# Substitutions in a minibinder against Alistipes cytosine deaminase

This site on cytosine deaminase from Alistipes posed a problem of mixed chemistry. Built almost entirely from loops, it set charged and polar groups among aromatic rings and prolines, so a binder had to cover nonpolar surface while compensating for the water it displaced from polar atoms.

Target sequence: MSFSVPHRRIASNLFWSPAGIVRHPLVEIDSRGRVLSVVSCPDPDRLPFVEFRSGLFVPDFPVGFRAAFAALPADTPLSESLPAVITPGRGIPVLISGLDYAVLRLLPSARIEKV

Starting minibinder, 73 residues: NEKVLSEKEYKAIKKLSKFIDKKIKKMSIEELKAFKKIFEKMLASGLKSYRIHELKDKVIMKLERKEQEEKAQ

Co-folded model of the target and the binder:
């Protein structure tokens, strides 16, 4: 058994969970993309070894993420559309950027990236 | 891996953040486009700052909202 697994710390705008949105998340993930921890960190600029990536962090988005993203209704808040898309334990971590963060609506510049 | 912001940089970015937050509601499309380019250049130059990413996101959101409003008229 390995006792040391490389992991990443990512600071983004929002983190999606079924229990609610975490604002200013600092997310730790392992090398396979599984979320190890999430904490609210409003001021990460003085922390070393943090990746700064814009967007809404979604931990279990479908593996075919480009097609799933393209199928999201543009005029529906992600708070309403994501629960039907999320595959707990079977998805991948993604960042959805180009959002109106107050209402979680896609803007014309919206895009998705794997974490 | 990369350098952490200096105290001077950190404080300057916080002042900039406060200024943008205070003025963004009254900014024109042209001003918003100008700030977007400024923030893009800062990040492209290698500046590592969560706050600058956040400011860029705010400016883009406001710009796209204003552009949609003009097209709806």
């Amino acid at each position: 058994m390995s006792f040391s697994v490389p992991h990443r710390r990512i600071a983004s705008n929002l983190f999606w969970s079924p229990a609610g949105i975490v604002r200013h998340p600092l997310v730790e993930i392992d090398s396979r993309g599984r979320v190890l921890s999430v904490v609210s960190c409003p001021d990460p600029d003085r922390l070393p070894f943090v990746e700064f990536r814009s967007g809404l962090f979604v931990p279990d988005f479908p593996v075919g993420f480009r097609a799933a993203f393209a199928a999201l209704p543009a005029d529906t808040p992600l708070s309403e559309s994501l629960p039907a898309v999320i595959t707990p334990g079977r998805g991948i971590p993604v960042l959805i950027s180009g959002l109106d963060y107050a209402v979680l609506r896609l803007l014309p510049s919206a895009r998705i990236e794997k974490v | 891996n990369e350098k952490v912001l200096s105290e001077k940089e950190y404080k300057a970015i916080k002042k900039l953040s406060k200024f943008i937050d205070k003025k963004i509601k009254k900014m024109s499309i042209e001003e918003l486009k100008a700030f977007k380019k400024i923030f893009e250049k800062m990040l492209a130059s290698g500046l590592k700052s969560y706050r600058i990413h956040e400011l860029k996101d705010k400016v883009i959101m406001k710009l796209e909202r204003k552009e949609q409003e003009e097209k709806a008229q």

Nothing here was measured: the structures were predicted, and each effect on binding was a computational judgment of the modelled interface.

At the start, the binder's N-terminal loop and helix 1 met the target stretch from D43 to P48. Helix 3 ran from binder Y50, beside target P44 and F52, to binder Q68, beside target P108. Each variant was made from the current lead, the best design up to that point, and compared with it.

## E7Y and D57L

For E7Y with D57L, the prediction was much weaker binding, and the starting design remained the lead. In helix 1, binder E7 had formed a salt bridge with target R46, whereas tyrosine only rested against it. In helix 3, leucine kept D57's contact with target Y101 but could not replace its hydrogen bonds to target N13 and S54. Binder E54 and H53 picked up those partners, apparently without making good the loss. Either substitution could have been responsible.

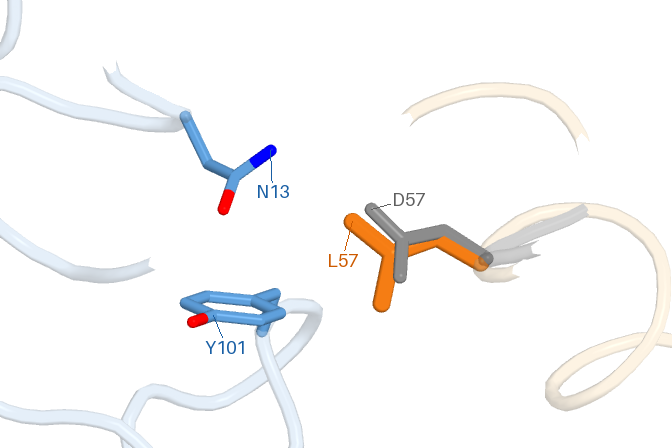
Close-up of D57L with target N13 and Y101 in blue, the old side chain in gray and the new in orange, and the old binder overlaid on the new pose. The close-ups each come from a single predicted structure, whose polar contacts are dashed; the text goes by what most predictions agree on, which may be fewer bonds.

## Q68I

With Q68I in place, binding was expected to increase, and this variant became the current lead. Binder Q68, late in helix 3, had lain against target P108, while isoleucine only grazed it. A nonpolar side chain is a reasonable neighbour for proline, but the lighter contact did not explain the gain.

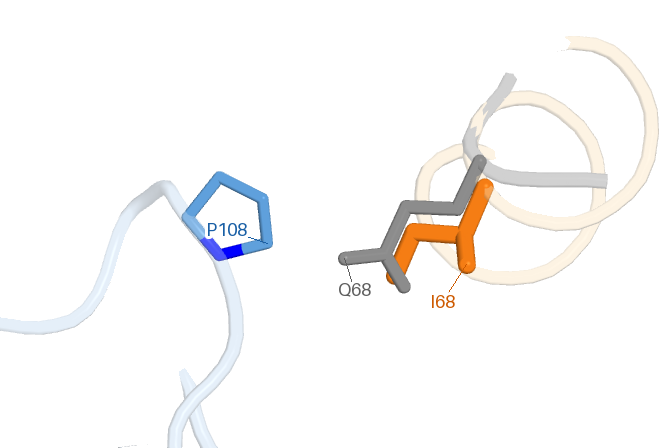
Close-up of Q68I with target P108.

## I24V and H53I

Following I24V and H53I, predicted binding was enhanced, and both were carried forward. Binder position 24, in helix 1, had no persistent target contact in either form. In helix 3, isoleucine kept the histidine's contact with target F52 and added target S54, while binder E54 gained a hydrogen bond to target H24. Better nonpolar packing beside the phenyl ring was a plausible cause, although neither substitution was tested alone.

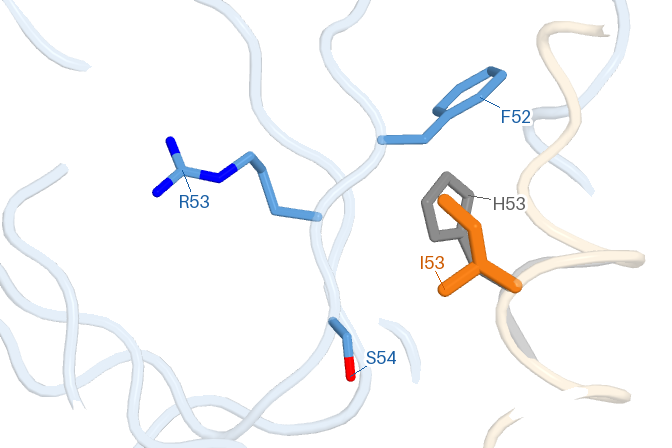
Close-up of H53I with target F52, R53 and S54.

## S49N and E54A

Modelled binding for S49N with E54A seemed far weaker than for the current lead, and the pair was dropped. Binder S49, in the loop before helix 3, had hydrogen-bonded to target D45, and binder E54 to target H24. Neither replacement held a contact. The pose shifted, and the binder's N-terminal loop lost contacts with target P48 and F49, suggesting that one or both hydrogen bonds had helped position the binder.

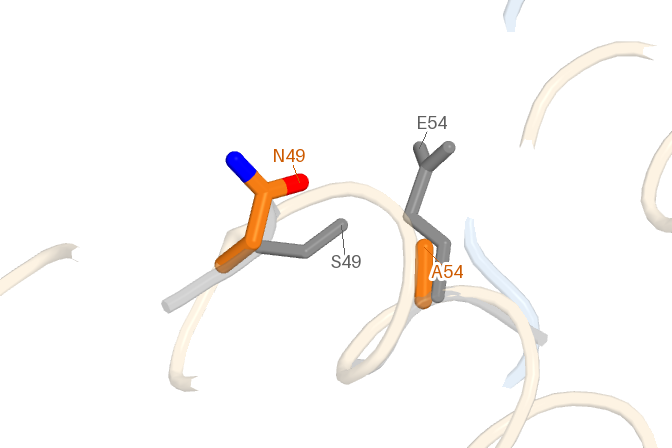
Close-up of S49N and E54A, with the old binder overlaid on the new pose and no target residue near enough to draw.

## K48Q and S49D

For K48Q with S49D, computed binding worsened sharply, and neither was kept. In the lead, binder K48 lay against target F52 and hydrogen-bonded to the backbone of target V50. Both loop positions lost their contacts, and the binder adopted another pose. Aspartate in place of serine may have been repelled by target D45, though that effect could not be separated from losing the lysine.

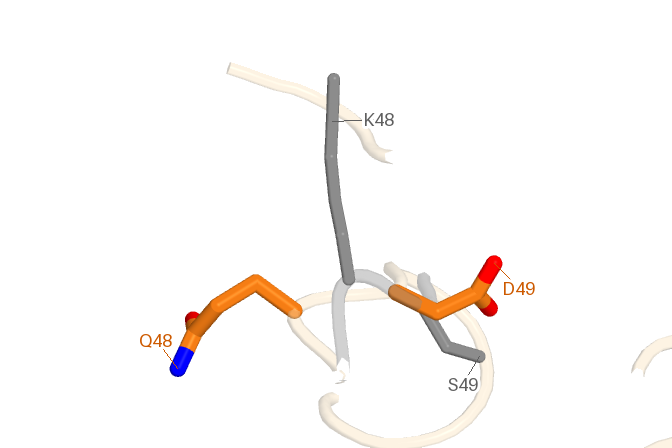
Close-up of K48Q and S49D, with the old binder overlaid on the new pose and no target residue within drawing range.

## I13L

Once I13L was introduced, binding was expected to decrease, so isoleucine stayed. Binder I13, in helix 1, had only brushed target D45, and leucine lost even that. Binder E2 also left target F49, and binder R51 lost a hydrogen bond to the backbone of target P42. The altered branching may have changed how the helix sat.

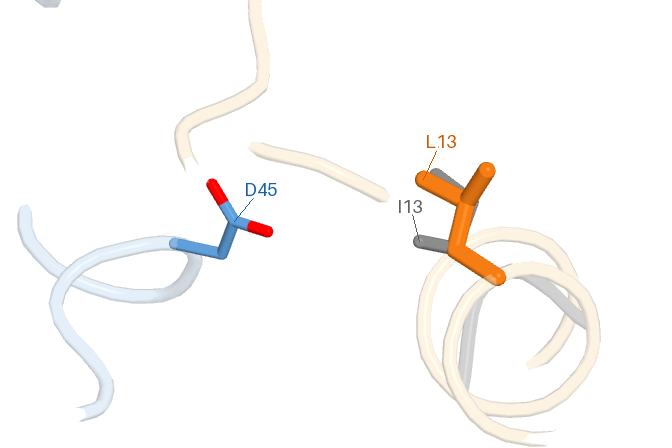
Close-up of I13L with target D45.

## Y50E

Following Y50E, predicted binding was greatly reduced, and the variant was discarded. At the start of helix 3, binder Y50 had nestled among target A11, S12, P44 and F52. It hydrogen-bonded to target H24 and the S12 backbone, and through its own backbone to target D45. Glutamate retained none of this, and the pose changed. It probably could not fill the ring's space, and it brought negative charge toward an acidic loop.

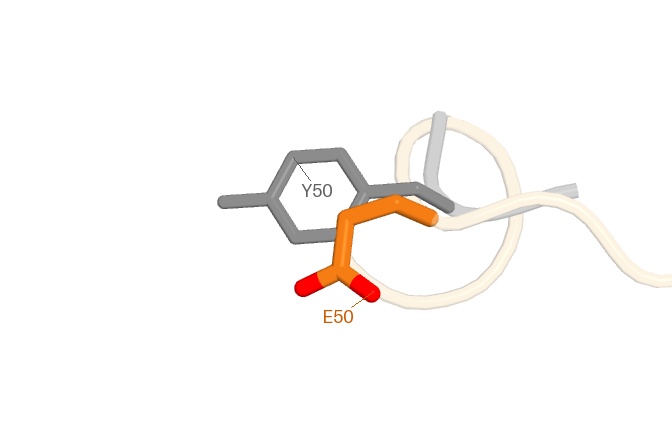
Close-up of Y50E, with the old binder overlaid on the new pose and no target residue close enough to show.

## M61Y

Modelled binding for M61Y seemed weaker than for the current lead, which kept methionine. Tyrosine preserved this helix 3 position's contacts with target D100 and L107 and added a hydrogen bond to D100. Elsewhere, binder R51 lost its bonds to target P42 and D43, and binder N1 its backbone hydrogen bond with target F49. Accommodating the rigid ring may have disturbed the far end of the interface.

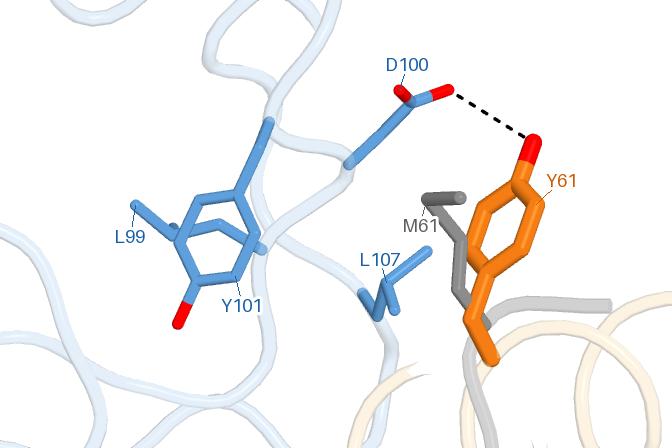
Close-up of M61Y with target L99, D100, Y101 and L107.

## I68L

For I68L, computed binding roughly held, and the lead was unchanged. Binder I68 by then sat against target P108, and leucine did the same. Small contact changes elsewhere went in both directions. The proline appeared to accept either branched nonpolar side chain.

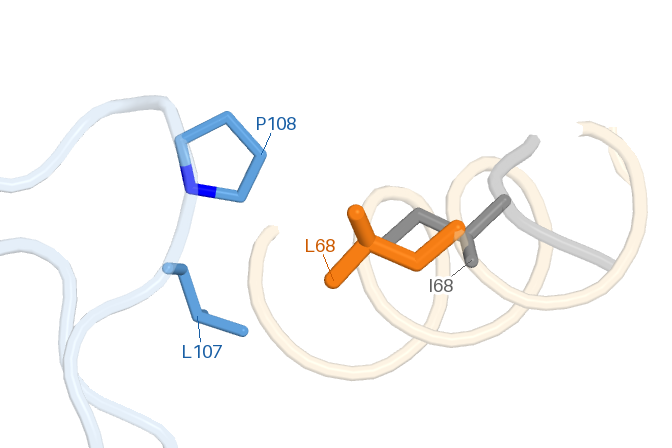
Close-up of I68L with target L107 and P108.

## L55I and M61E

With L55I and M61E in helix 3, binding was expected to stay about level, and neither was adopted. Binder position 55 did not engage the target before or after. Glutamate at 61 still lay against target D100 and L107, despite bringing like charges together. A flexible chain may have preserved the packing while turning its charge toward water.

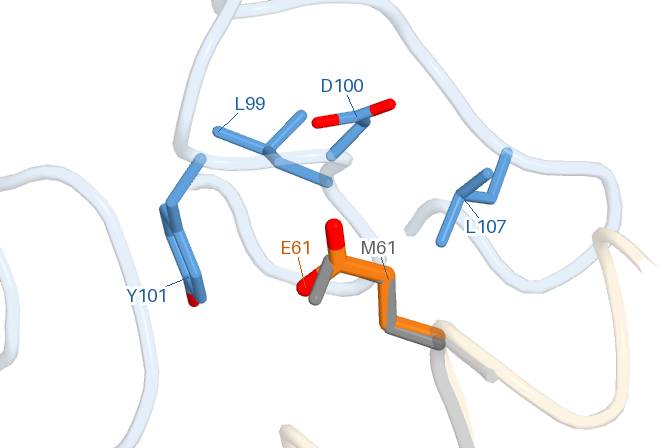
Close-up of M61E with target L99, D100, Y101 and L107.

## E54M

Following E54M, predicted binding was enhanced, and the variant became the current lead. This helix 3 position exchanged a hydrogen bond to target H24 for packing against target N13. Methionine is cheaper to remove from water than a carboxylate, which may have outweighed the lost bond.

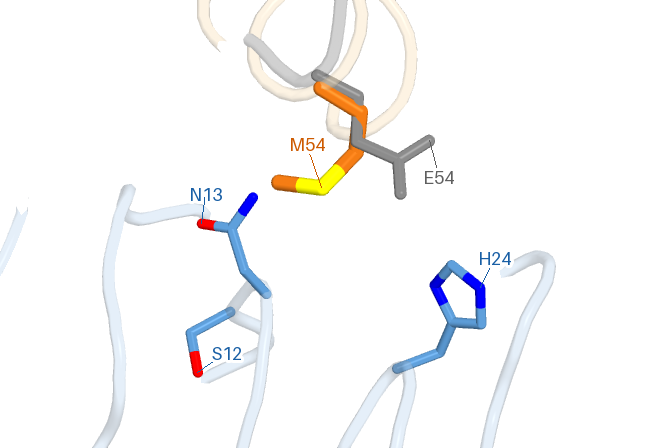
Close-up of E54M with target S12, N13 and H24.

## L5N and E7Q

Modelled binding for L5N with E7Q seemed weaker than for the current lead, and the pair was set aside. Binder L5 had rested on target D45 and made a backbone hydrogen bond to target R46, and asparagine kept neither. Binder V4 also lost target R46 and P48, and binder K48 its bond to target V50. Binder position 7 only skimmed R46 before and after, so a loosened N-terminal loop was the likelier cause.

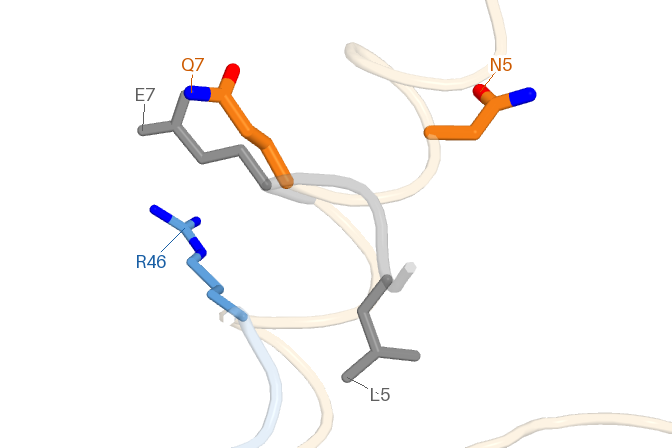
Close-up of L5N and E7Q with target R46, the old binder overlaid on the new pose.

## V4A and D57L

For V4A with D57L, computed binding worsened greatly, and the lead stood. The binder could not be placed reliably, so its new contacts were unknown. Binder V4 had covered target R46 and P48, while binder D57 had hydrogen-bonded to target N13 and S54. D57L had again accompanied a large loss, which cast suspicion on it without isolating it.

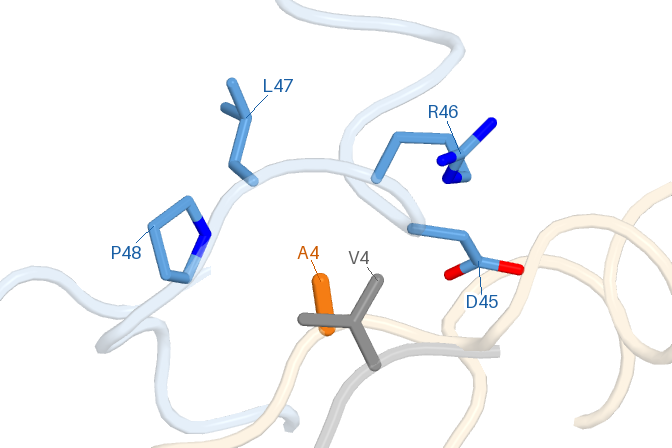
Close-up of V4A with target D45, R46, L47 and P48.

## E7Q

With E7Q alone, binding was expected to stay about level, and glutamate was retained. Both side chains made only glancing contact with target R46, so the charge appeared dispensable in this lead. The result also pointed to L5N as the damaging half of the earlier pair.

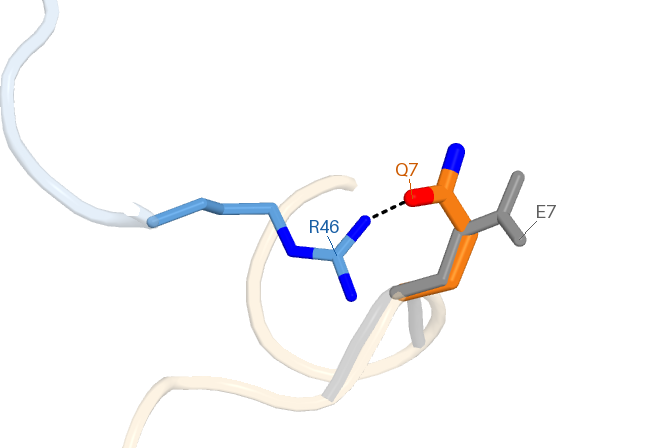
Close-up of E7Q with target R46.

## I53E

Following I53E, predicted binding was reduced, and isoleucine stayed. Binder I53 had fitted against target F52 and S54, which glutamate scarcely reached. Binder D57 also traded its hydrogen bond to target S54 for one to target Y101. A carboxylate was probably a poor cover for the phenyl ring.

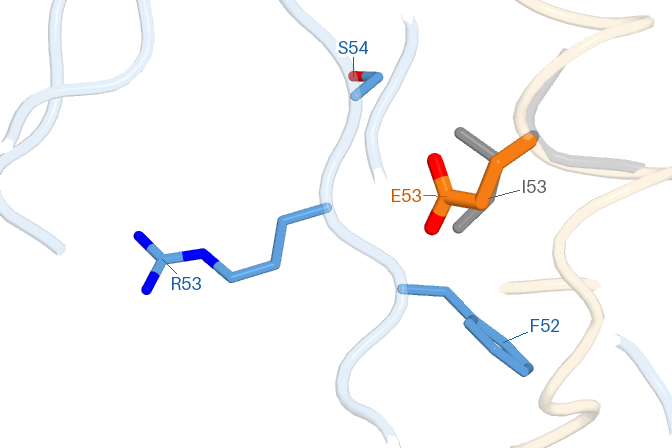
Close-up of I53E with target F52, R53 and S54.

## E2K

Modelled binding for E2K seemed level with the current lead, which was kept. In the N-terminal loop, binder E2 had leaned on target F49, whereas lysine found no lasting partner. That contact apparently contributed little.

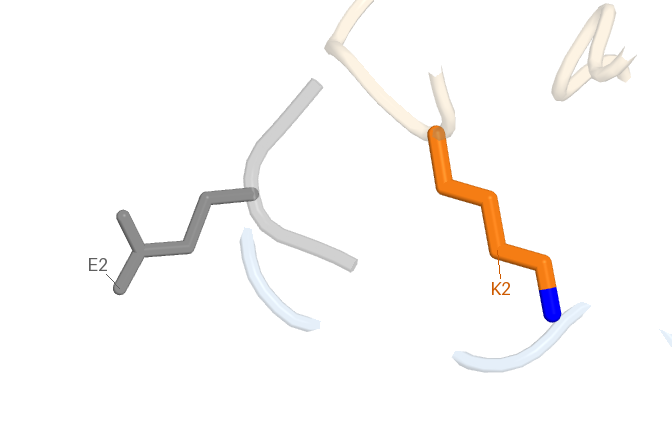
Close-up of E2K, with the old binder overlaid on the new pose and no target residue near enough to draw.

## K14N

For K14N, computed binding roughly held, and the substitution was not carried forward. Neither side chain at this helix 1 position engaged the target consistently, in keeping with the neutral outcome.

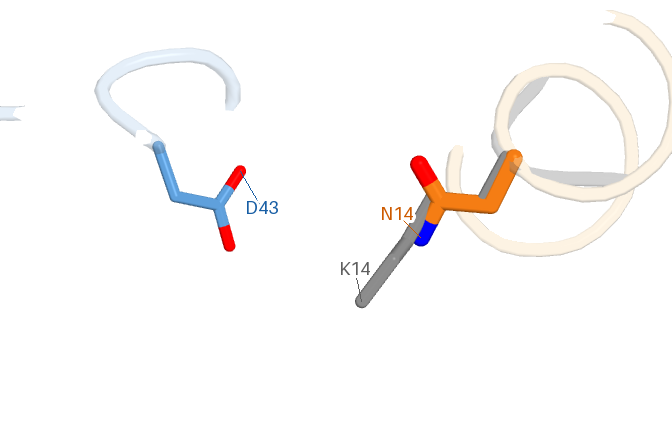
Close-up of K14N with target D43.

## Y10W and I53A

With Y10W and I53A together, binding was expected to decrease, and both were dropped. In helix 1, tryptophan kept binder Y10's hydrogen bond to target D43 and its packing with D43 and R46, but lost target D45. Alanine at binder position 53 lost target F52 and hardly met target S54, while binder M54 moved from target N13 to H24. Reduced packing at either substituted position could have explained the decline.

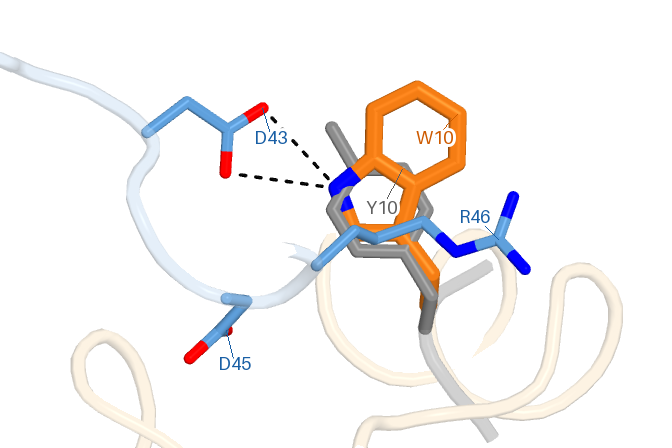
Close-up of Y10W with target D43, D45 and R46.

## The final design

The best design overall was the lead established by E54M, which also carried I24V, H53I and Q68I. It was predicted to bind far better than the starting design, and its interface was modelled with confidence.

Final sequence: NEKVLSEKEYKAIKKLSKFIDKKVKKMSIEELKAFKKIFEKMLASGLKSYRIIMLKDKVIMKLERKEIEEKAQ

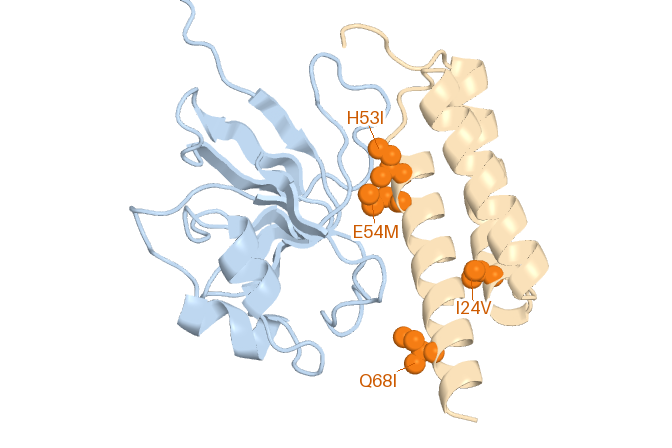
The whole final complex, with the target in pale blue, the binder in pale orange and the side chains that differ from the start as orange spheres.

## What this target wants from a binder

The predictions favored tyrosine at binder position 50, where it combined packing among target A11, S12, P44 and F52 with hydrogen bonding. They also favored keeping binder K48 against target F52, the hydroxyl of binder S49 at target D45, and the carboxylate of binder D57 at target N13 and S54, although these were only changed in pairs.

Around that core, they favored nonpolar side chains: binder I53 against target F52, M54 against target N13, isoleucine or leucine at 68 against target P108, and L5 along target D45 and R46. Binder V4 and Y10 covered the same target loop as L5, and isoleucine was preferred to leucine at 13. Binder position 61 appeared to suit a flexible chain better than tyrosine. Binder E64 hydrogen-bonded to target S109 and binder R65 formed a salt bridge with target D100, but neither was varied. Binder positions 2, 7 and 14 tolerated the single substitutions tried.

The predictions argued against acidic residues at binder positions 50 and 53, and probably 49, against asparagine at 5, and, tentatively, against exchanging the hydrogen bonds of binder D57 for nonpolar bulk.